A minibinder against the sheet face of a Rhodoluna dehydrogenase

A lone glutamate supplied the only acidic side chain at the core of the binding site on 3-hydroxyacyl-CoA dehydrogenase from Rhodoluna. It lay on a β-sheet among aliphatic residues, threonines and a methionine, in a site that also took in several arginines and the leucine ending the chain. Mutants of a 77-residue minibinder were compared against this surface. All structures and binding outcomes described here were computed, and none was measured in an experiment.

Target sequence: MGKSGGIMSSKEENKESDNQARQQKPKKQRIKNLVQAEDYFGPQYNKTSELPNPEASLQLLATGVVEVIAGTRQIDQLARLLSDEVYQRLSRRAIEARQLRDATGQKTRYQNFSIRNMMNTSPRDGVIESVVLLNAQRRTRAVTIRLEGINNRWRATAVSVL

Starting binder sequence: GTMEFDYELEFDEDTETWNATLEVTFTDEDGTTVFREDKTFSDEKDLAKFILSIGRIDPLPGAENLTLEEFKAYYNQ

Co-folded model of the target and the binder:
């Protein structure tokens, strides 16, 4: 009986798989086919040292997310930097913001958002949590971004706009 | 029920400190309850930790609506 397997590595010629014959912990269950297919071919997570400096991505994300919500940037310009879940949440937030502007008679206005400060920590290898303070017309806003190294790229897996 | 956040952040130039106000409003069939916290930070690292803790509770749309007690459990961790 046994368990999972993994396409791991950037290398290609090893394929195939099914190593798993024996030393697996959860069954194998193999397999378990269903859940396993995702796990077997799921994303590969990176160490921070394998990835470029995230600063440009964080700057683009922080200003870009607030611009998407304000209606002045298309979300697809950020899509390569977003996990699927964040993309869907941001899309819903942008729709709700547009509906509120329509209901209150407000029009989309072009606003300049500049970065006042960026404060990053790494809670573990391959993960960065960032707080970006933005100057907006009458106040400071904060954007939080969690980046994870996935498939050789930084991707935002959580974002909040305060 | 619903949970709504109202967060304000202002830098006070005279004291060189950040003032953060968090109000979370919980509304259900029985009425409205407000959780309010005012905090002042002179160290930007402490400010960043606070902001991150709030961002984890209130992600982009799709966040779960918490009860007051559930919110307090997260906030006080």
């Amino acid at each position: 009986m046994g368990k999972s397997g993994g396409i791991m590595s950037s290398k290609e010629e090893n394929k195939e798989s099914d190593n798993q014959a024996r030393q697996q912990k959860p069954k194998k269950q193999r397999i378990k086919n269903l859940v396993q297919a995702e796990d077997y071919f799921g994303p590969q997570y990176n160490k921070t040292s394998e990835l470029p400096n995230p600063e440009a991505s964080l700057q683009l994300l922080a200003t870009g997310v607030v611009e998407v919500i304000a209606g002045t940037r298309q979300i697809d310009q950020l899509a390569r930097l977003l996990s699927d879940e964040v993309y869907q949440r941001l899309s819903r937030r942008a729709i709700e913001a547009r509906q509120l502007r329509d209901a209150t008679g407000q029009k989309t206005r072009y606003q300049n958002f500049s970065i006042r400060n960026m404060m990053n920590t790494s809670p573990r290898d391959g993960v960065i949590e960032s707080v970006v303070l933005l100057n907006a017309q009458r106040r400071t806003r904060a954007v939080t971004i969690r980046l994870e190294g996935i498939n050789n790229r930084w991707r935002a897996t959580a974002v909040s706009v305060l | 029920g619903t949970m709504e956040f109202d967060y304000e952040l202002e830098f006070d130039e005279d004291t060189e400190t950040w003032n953060a106000t968090l109000e979370v409003t919980f509304t259900d069939e029985d009425g409205t309850t407000v959780f309010r916290e005012d905090k002042t930070f002179s160290d930007e690292k402490d400010l960043a930790k606070f902001i991150l803790s709030i961002g984890r509770i209130d992600p982009l749309p799709g966040a779960e609506n918490l009860t007051l007690e559930e919110f307090k459990a997260y906030y006080n961790q």

In the starting model, a binder helix crossed the sheet, with its Ala48, Ile51 and Leu52 around target Val131 and its Arg56 in a salt bridge with the target's glutamate, Glu129. From a binder strand, Trp18 rested against target Arg116, Leu133 and Thr140.

The first mutant, Pro61Gln, changed a binder loop residue that lay against target Arg92, Arg93 and Glu96. Predicted binding was unchanged, and the starting design stayed in place. Of the three partners, glutamine kept only Arg93. Binder Leu60 lost touch with that arginine, while the backbone of binder Gly55 gained a hydrogen bond to target Ser160, so losses and gains may have balanced.

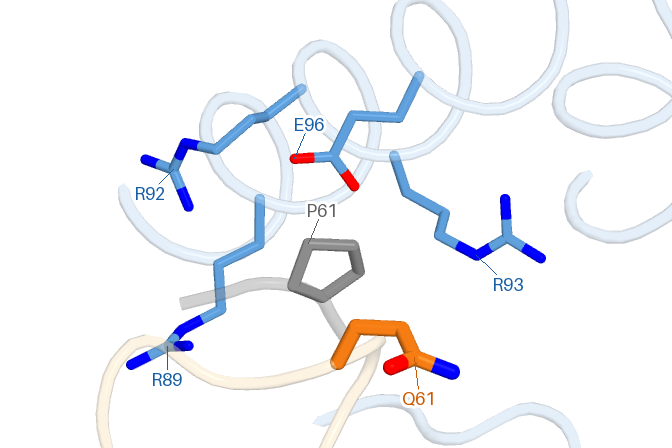
Pro61Gln beside target Arg89, Arg92, Arg93 and Glu96, with the old side chain in gray, the new one in orange and target residues in blue. In every panel, a dashed line is a polar contact in that particular model; the description keeps to bonds found in a majority of the models.

Leu52Asp altered the binder helix where leucine touched target Glu129, Val131 and Thr144. Predicted affinity decreased, and leucine was retained. The aspartate sat close to the like charge of Glu129 and the binder shifted, its Leu60 leaving target Arg89, Leu90 and Arg93 as its Asp58 gained a hydrogen bond to target Ser160. Repulsion and lost nonpolar packing probably both contributed.

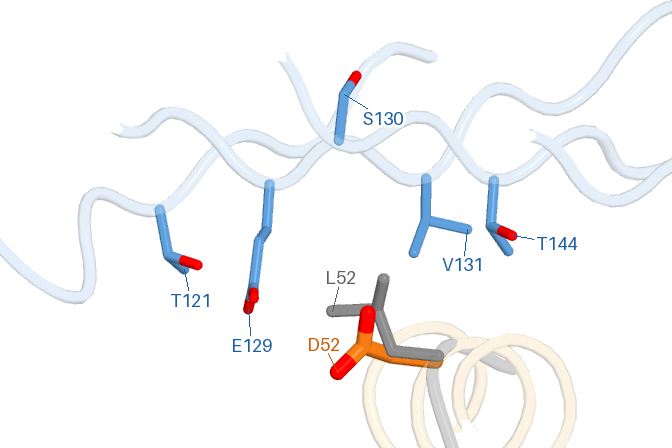
Leu52Asp with target Thr121, Glu129, Val131 and Thr144.

In the binder's first strand, Phe5Met replaced a residue that had no stable contact with the target. This mutant came out ahead in the prediction and became the best design so far. Methionine made no lasting contact either. Elsewhere, binder Asp58 gained packing and a hydrogen bond with target Ser160, binder Pro59 met target Ala158, and binder Leu60 withdrew from target Arg89, Leu90 and Arg93. The effect seemed indirect, perhaps an adjustment of the binder's own fold.

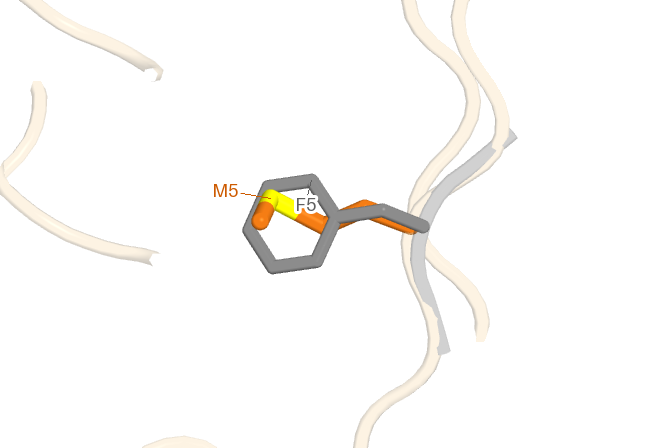
Phe5Met, with the earlier binder laid onto the new pose and no target residue near enough to draw.

Pro59Leu changed the helix-end proline that now touched target Ala158. Predicted affinity held level, and the mutation was not kept. Leucine reached target Arg89, Val159 and Ser160 as well as Ala158, while binder Leu9 and Glu44 picked up target Leu133 and Met119, respectively. The contacts did not explain why this wider footprint brought no benefit.

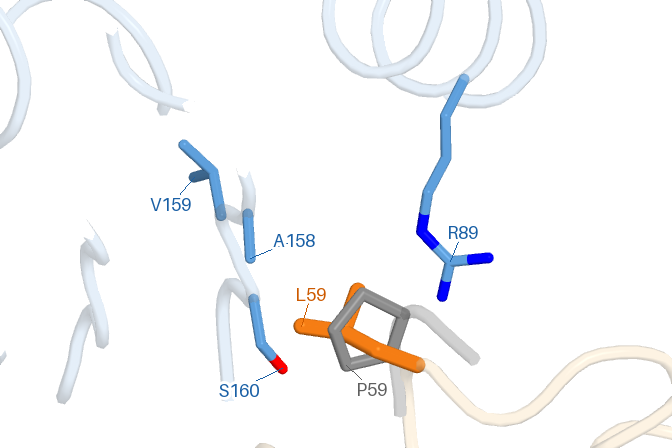
Pro59Leu with target Arg89, Ala158, Val159 and Ser160.

Ile54Val shortened a helix residue that leaned on the target's terminal Leu162. Predicted binding was reduced, so isoleucine stayed. Valine only grazed Leu162, suggesting that the extra carbon of isoleucine was needed to span the gap between the two nonpolar side chains.

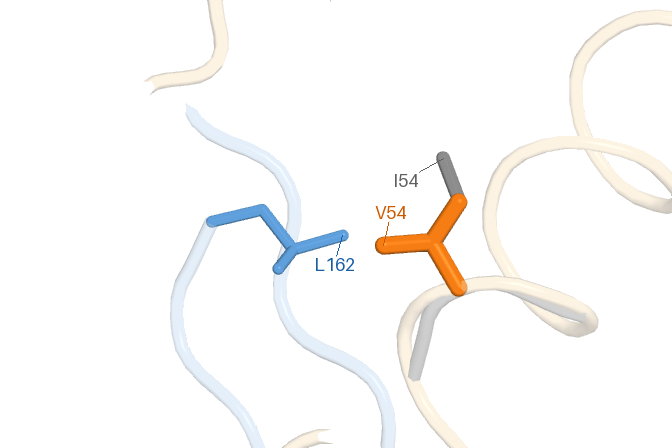
Ile54Val opposite target Leu162.

Leu52Arg placed a positive charge where the binder's leucine met target Glu129, Val131 and Thr144. The mutant came out behind in the prediction and was set aside. Arginine lay along target Thr121, Glu129 and Val131, but formed no salt bridge and gave up Thr144. Since both charges had been unfavorable here, the position probably depended on the nonpolar shape of leucine, despite the acid next to it.

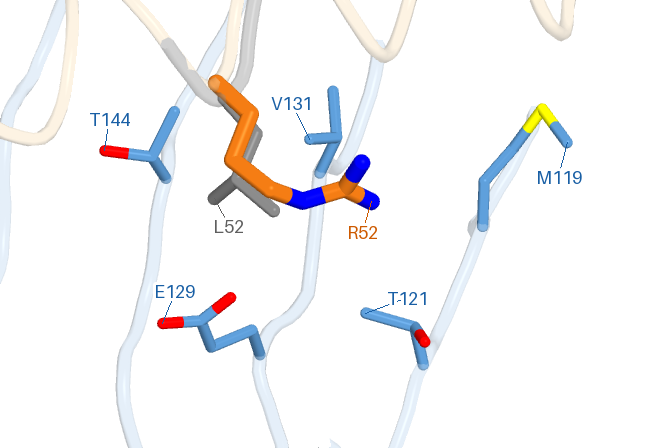
Leu52Arg with target Met119, Thr121, Glu129, Val131 and Thr144.

One helical turn away, Ala48Glu replaced an alanine that sat against target Met119 and Val131. The predicted affinity fell, and alanine was kept. Glutamate touched the same two residues and found no polar partner. A carboxylate pays to shed its water, and these nonpolar neighbors presumably offered little in return.

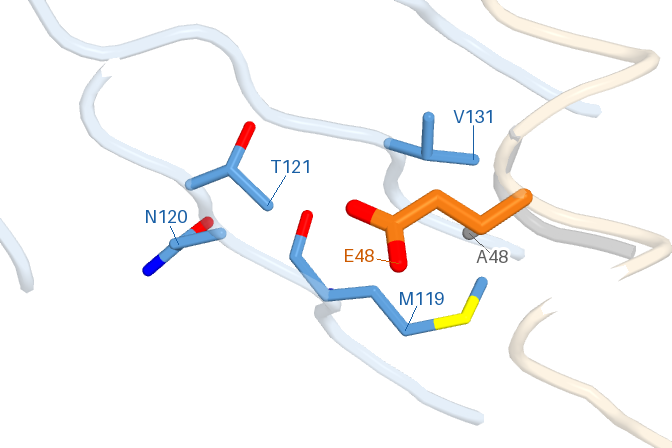
Ala48Glu facing target Met119, Asn120, Thr121 and Val131.

Pro59Thr was another substitution of the proline beside target Ala158. Predicted binding improved, making this the best design so far, with Met5 carried along. Threonine fitted against target Ala158, Val159 and Ser160, and its backbone formed a hydrogen bond with target Arg89. Leucine had reached the same residues without benefit, so the smaller, partly polar side chain may have suited this stretch of strand better.

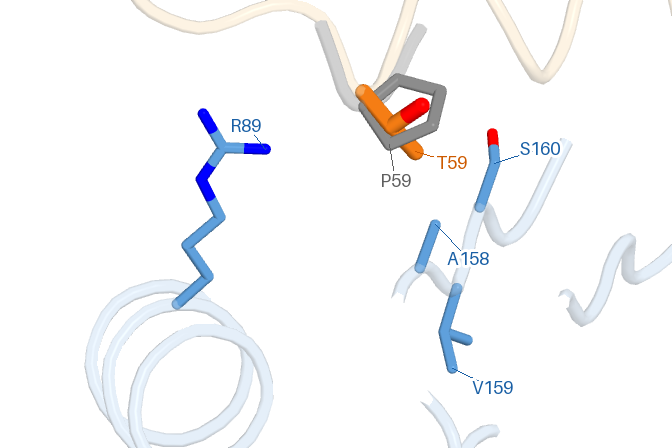
Pro59Thr next to target Arg89, Ala158, Val159 and Ser160.

Ile51Val trimmed a helix residue in contact with target Val131 and Ala142. The prediction showed no appreciable change, and isoleucine remained. Valine held on to Val131 and let go of Ala142, which implied that the latter contact added little.

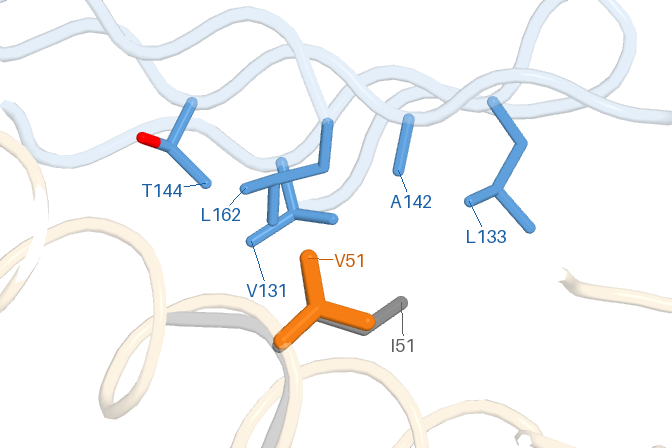
Ile51Val among target Val131, Leu133, Ala142, Thr144 and Leu162.

Leu9Ile moved the branch point of a first-strand side chain that brushed target Leu133 and Thr140. Predicted affinity decreased, and the mutation was dropped. Isoleucine settled against Thr140 alone. Losing the light contact with Leu133, or disturbing the binder's internal packing, might have been responsible, but the contacts gave no clear answer.

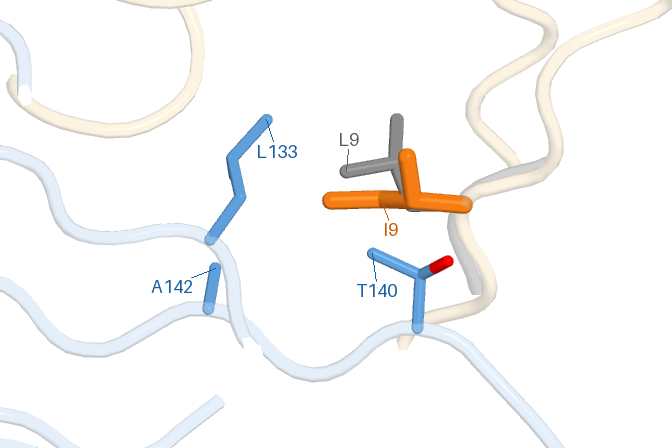
Leu9Ile near target Leu133, Thr140 and Ala142.

Gly55Asn added a side chain where the binder helix just skimmed target Thr144, Ser160 and Leu162. This mutant came out far behind in the prediction, and glycine was retained. Asparagine formed hydrogen bonds to Thr144 and Ser160, and binder Phe11 and Ile51 gained contact with target Arg116 and Leu162, respectively. However, binder Leu52 parted from target Glu129, binder Ile54 left target Leu162, and binder Asp58 lost its hydrogen bond to target Ser160. Glycine probably allowed a close approach of helix to sheet that was worth more than the new bonds.

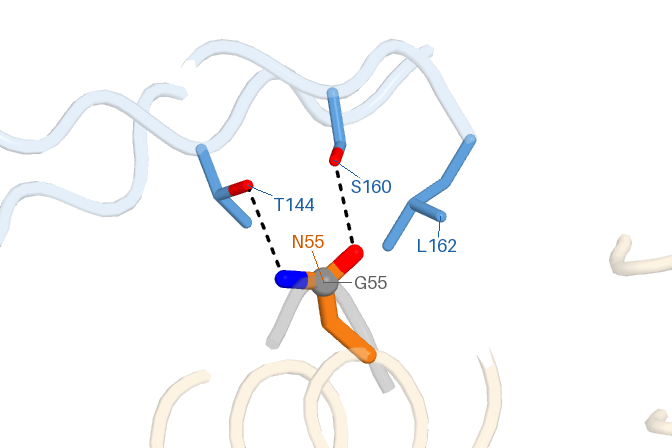
Gly55Asn against target Thr144, Ser160 and Leu162.

Tyr7Phe removed the hydroxyl from a first-strand ring that rested on target Leu162. Predicted affinity increased, and the mutation joined Met5 and Thr59 in the best design so far. Phenylalanine preserved the Leu162 contact, and its backbone gained a hydrogen bond to target Arg139, although binder Thr59 lost its bond to target Arg89. A wholly nonpolar ring may have sat more easily beside the leucine and let the strand draw closer.

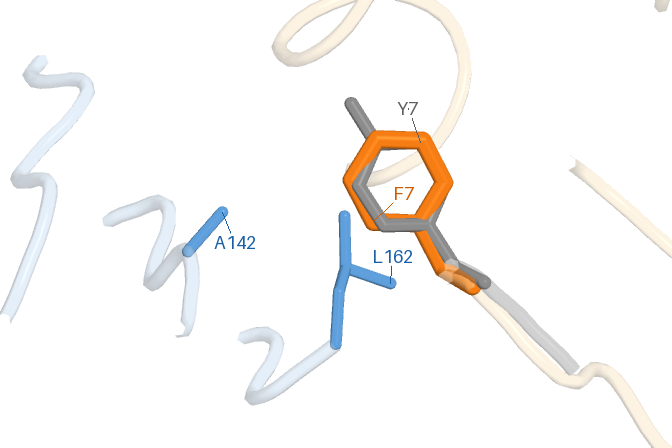
Tyr7Phe with target Ala142 and Leu162.

Lys45Asn changed a helix residue with no persistent partner on the target. It left predicted binding as it was and was not adopted. Asparagine likewise made no stable contact, as expected for a position outside the interface.

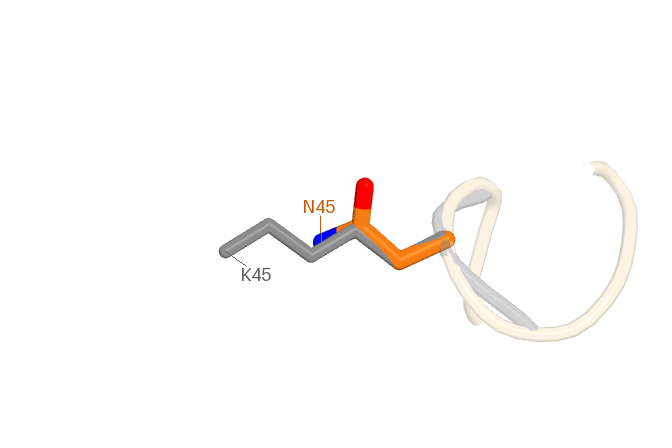
Lys45Asn, with no target residue close enough to be shown.

At the neighboring position, Glu44Met replaced a glutamate that was hydrogen-bonded to target Asn117. The mutant came out level in the prediction, so glutamate stayed. Methionine lay against target Asn117 and Met119, apparently trading a polar bond for packing of similar value.

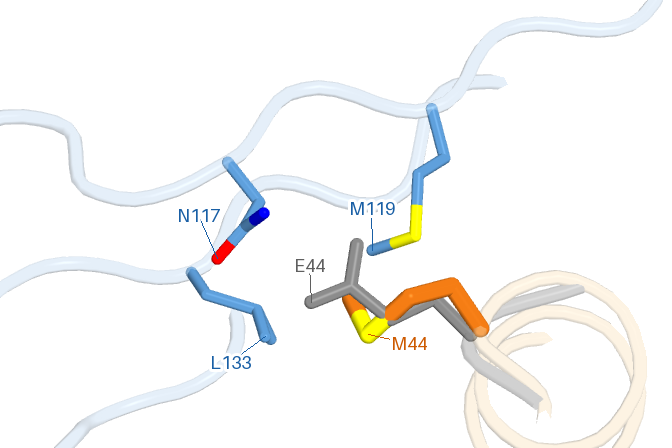
Glu44Met beside target Asn117, Met119 and Leu133.

Leu47Val shortened a helix side chain in marginal contact with target Leu133. There was no real difference in predicted affinity, and leucine was kept. Valine had no lasting contact with the target, so the original touch had probably contributed little.

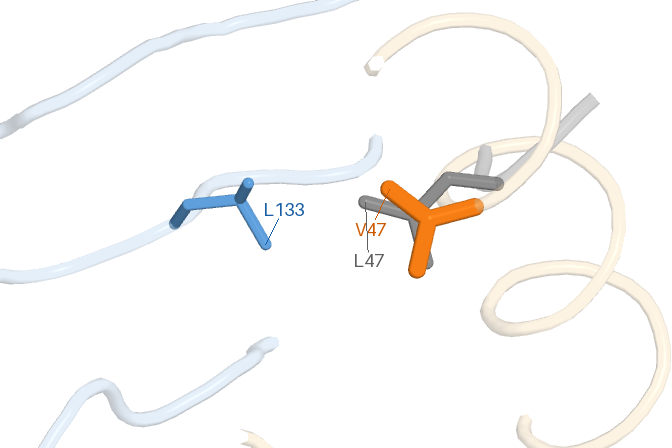
Leu47Val near target Leu133.

Thr59Tyr put an aromatic ring in place of the threonine lying on target Ala158, Val159 and Ser160. Predicted binding was unchanged, and threonine remained. Tyrosine kept Ala158 and Val159, exchanged Ser160 for target Val86 and Arg89, and made a backbone hydrogen bond to Arg89 as binder Asp58 lost its own. Binder Glu44 and Asp58 also gained contact with target Met119 and Leu162, respectively. The two side chains appeared to offer different but comparable fits.

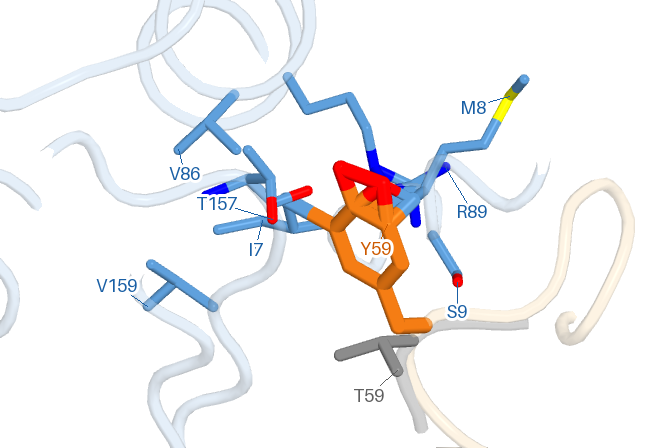
Thr59Tyr with nearby target residues, including Val86, Arg89, Thr157 and Val159.

Phe11Tyr added a hydroxyl to a first-strand ring that only just reached target Arg116. Predicted affinity stayed about the same, and the mutation was not carried forward. Tyrosine met Arg116 just as lightly, probably leaving its hydroxyl in solvent.

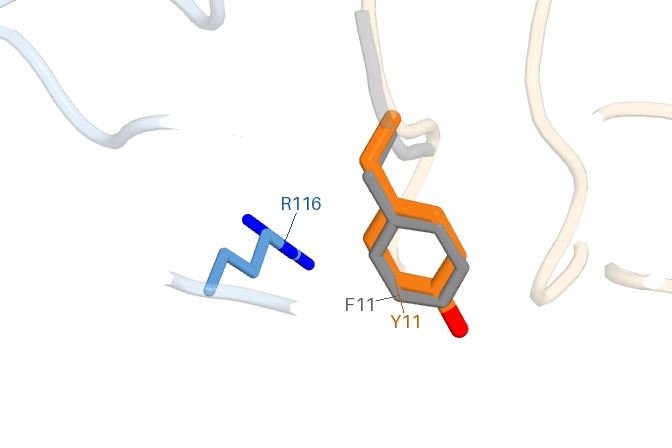
Phe11Tyr beside target Arg116.

The best design overall combined Phe5Met, Tyr7Phe and Pro59Thr. It came out far ahead of the starting binder in the prediction, and its interface was modelled with confidence.

Final binder sequence: GTMEMDFELEFDEDTETWNATLEVTFTDEDGTTVFREDKTFSDEKDLAKFILSIGRIDTLPGAENLTLEEFKAYYNQ

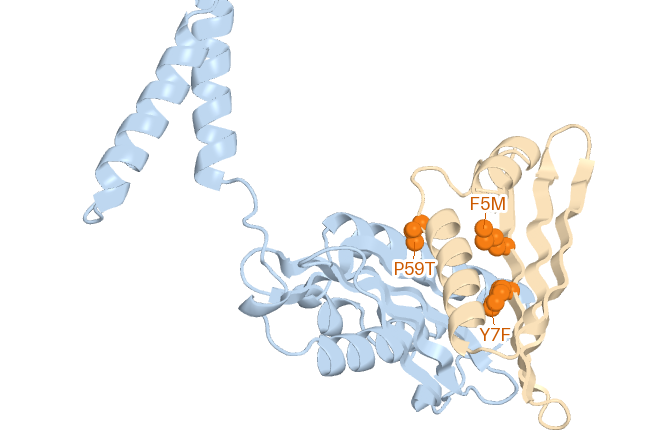
The whole final complex, with the target in pale blue, the binder in pale orange and the side chains that differ from the start as orange spheres.

The predictions favored a binder helix lying close against the target's sheet with a nonpolar face. Binder Ala48 met target Met119 and Val131, isoleucine or valine at binder position 51 covered Val131, binder Leu52 spanned Val131 and target Thr144, and binder Ile54 reached target Leu162, with glycine preferred at position 55. On the binder's strands, phenylalanine was preferred to tyrosine at position 7 and leucine to isoleucine at 9, while methionine at 5 seemed to help indirectly. At the helix end, threonine or tyrosine at position 59 suited target Ala158 and Val159.

Binder Trp18 on the sheet, binder Arg56 paired with target Glu129, and binder Asp58 bonded to target Arg89 and Ser160 also carried the modelled interface, though none was varied. Binder positions 11, 44, 45, 47 and 61 tolerated the substitutions tried. The predictions argued against an acid at 48, either charge at 52, a shorter side chain at 54 and, most strongly, filling the space at 55 with asparagine, even though it added hydrogen bonds.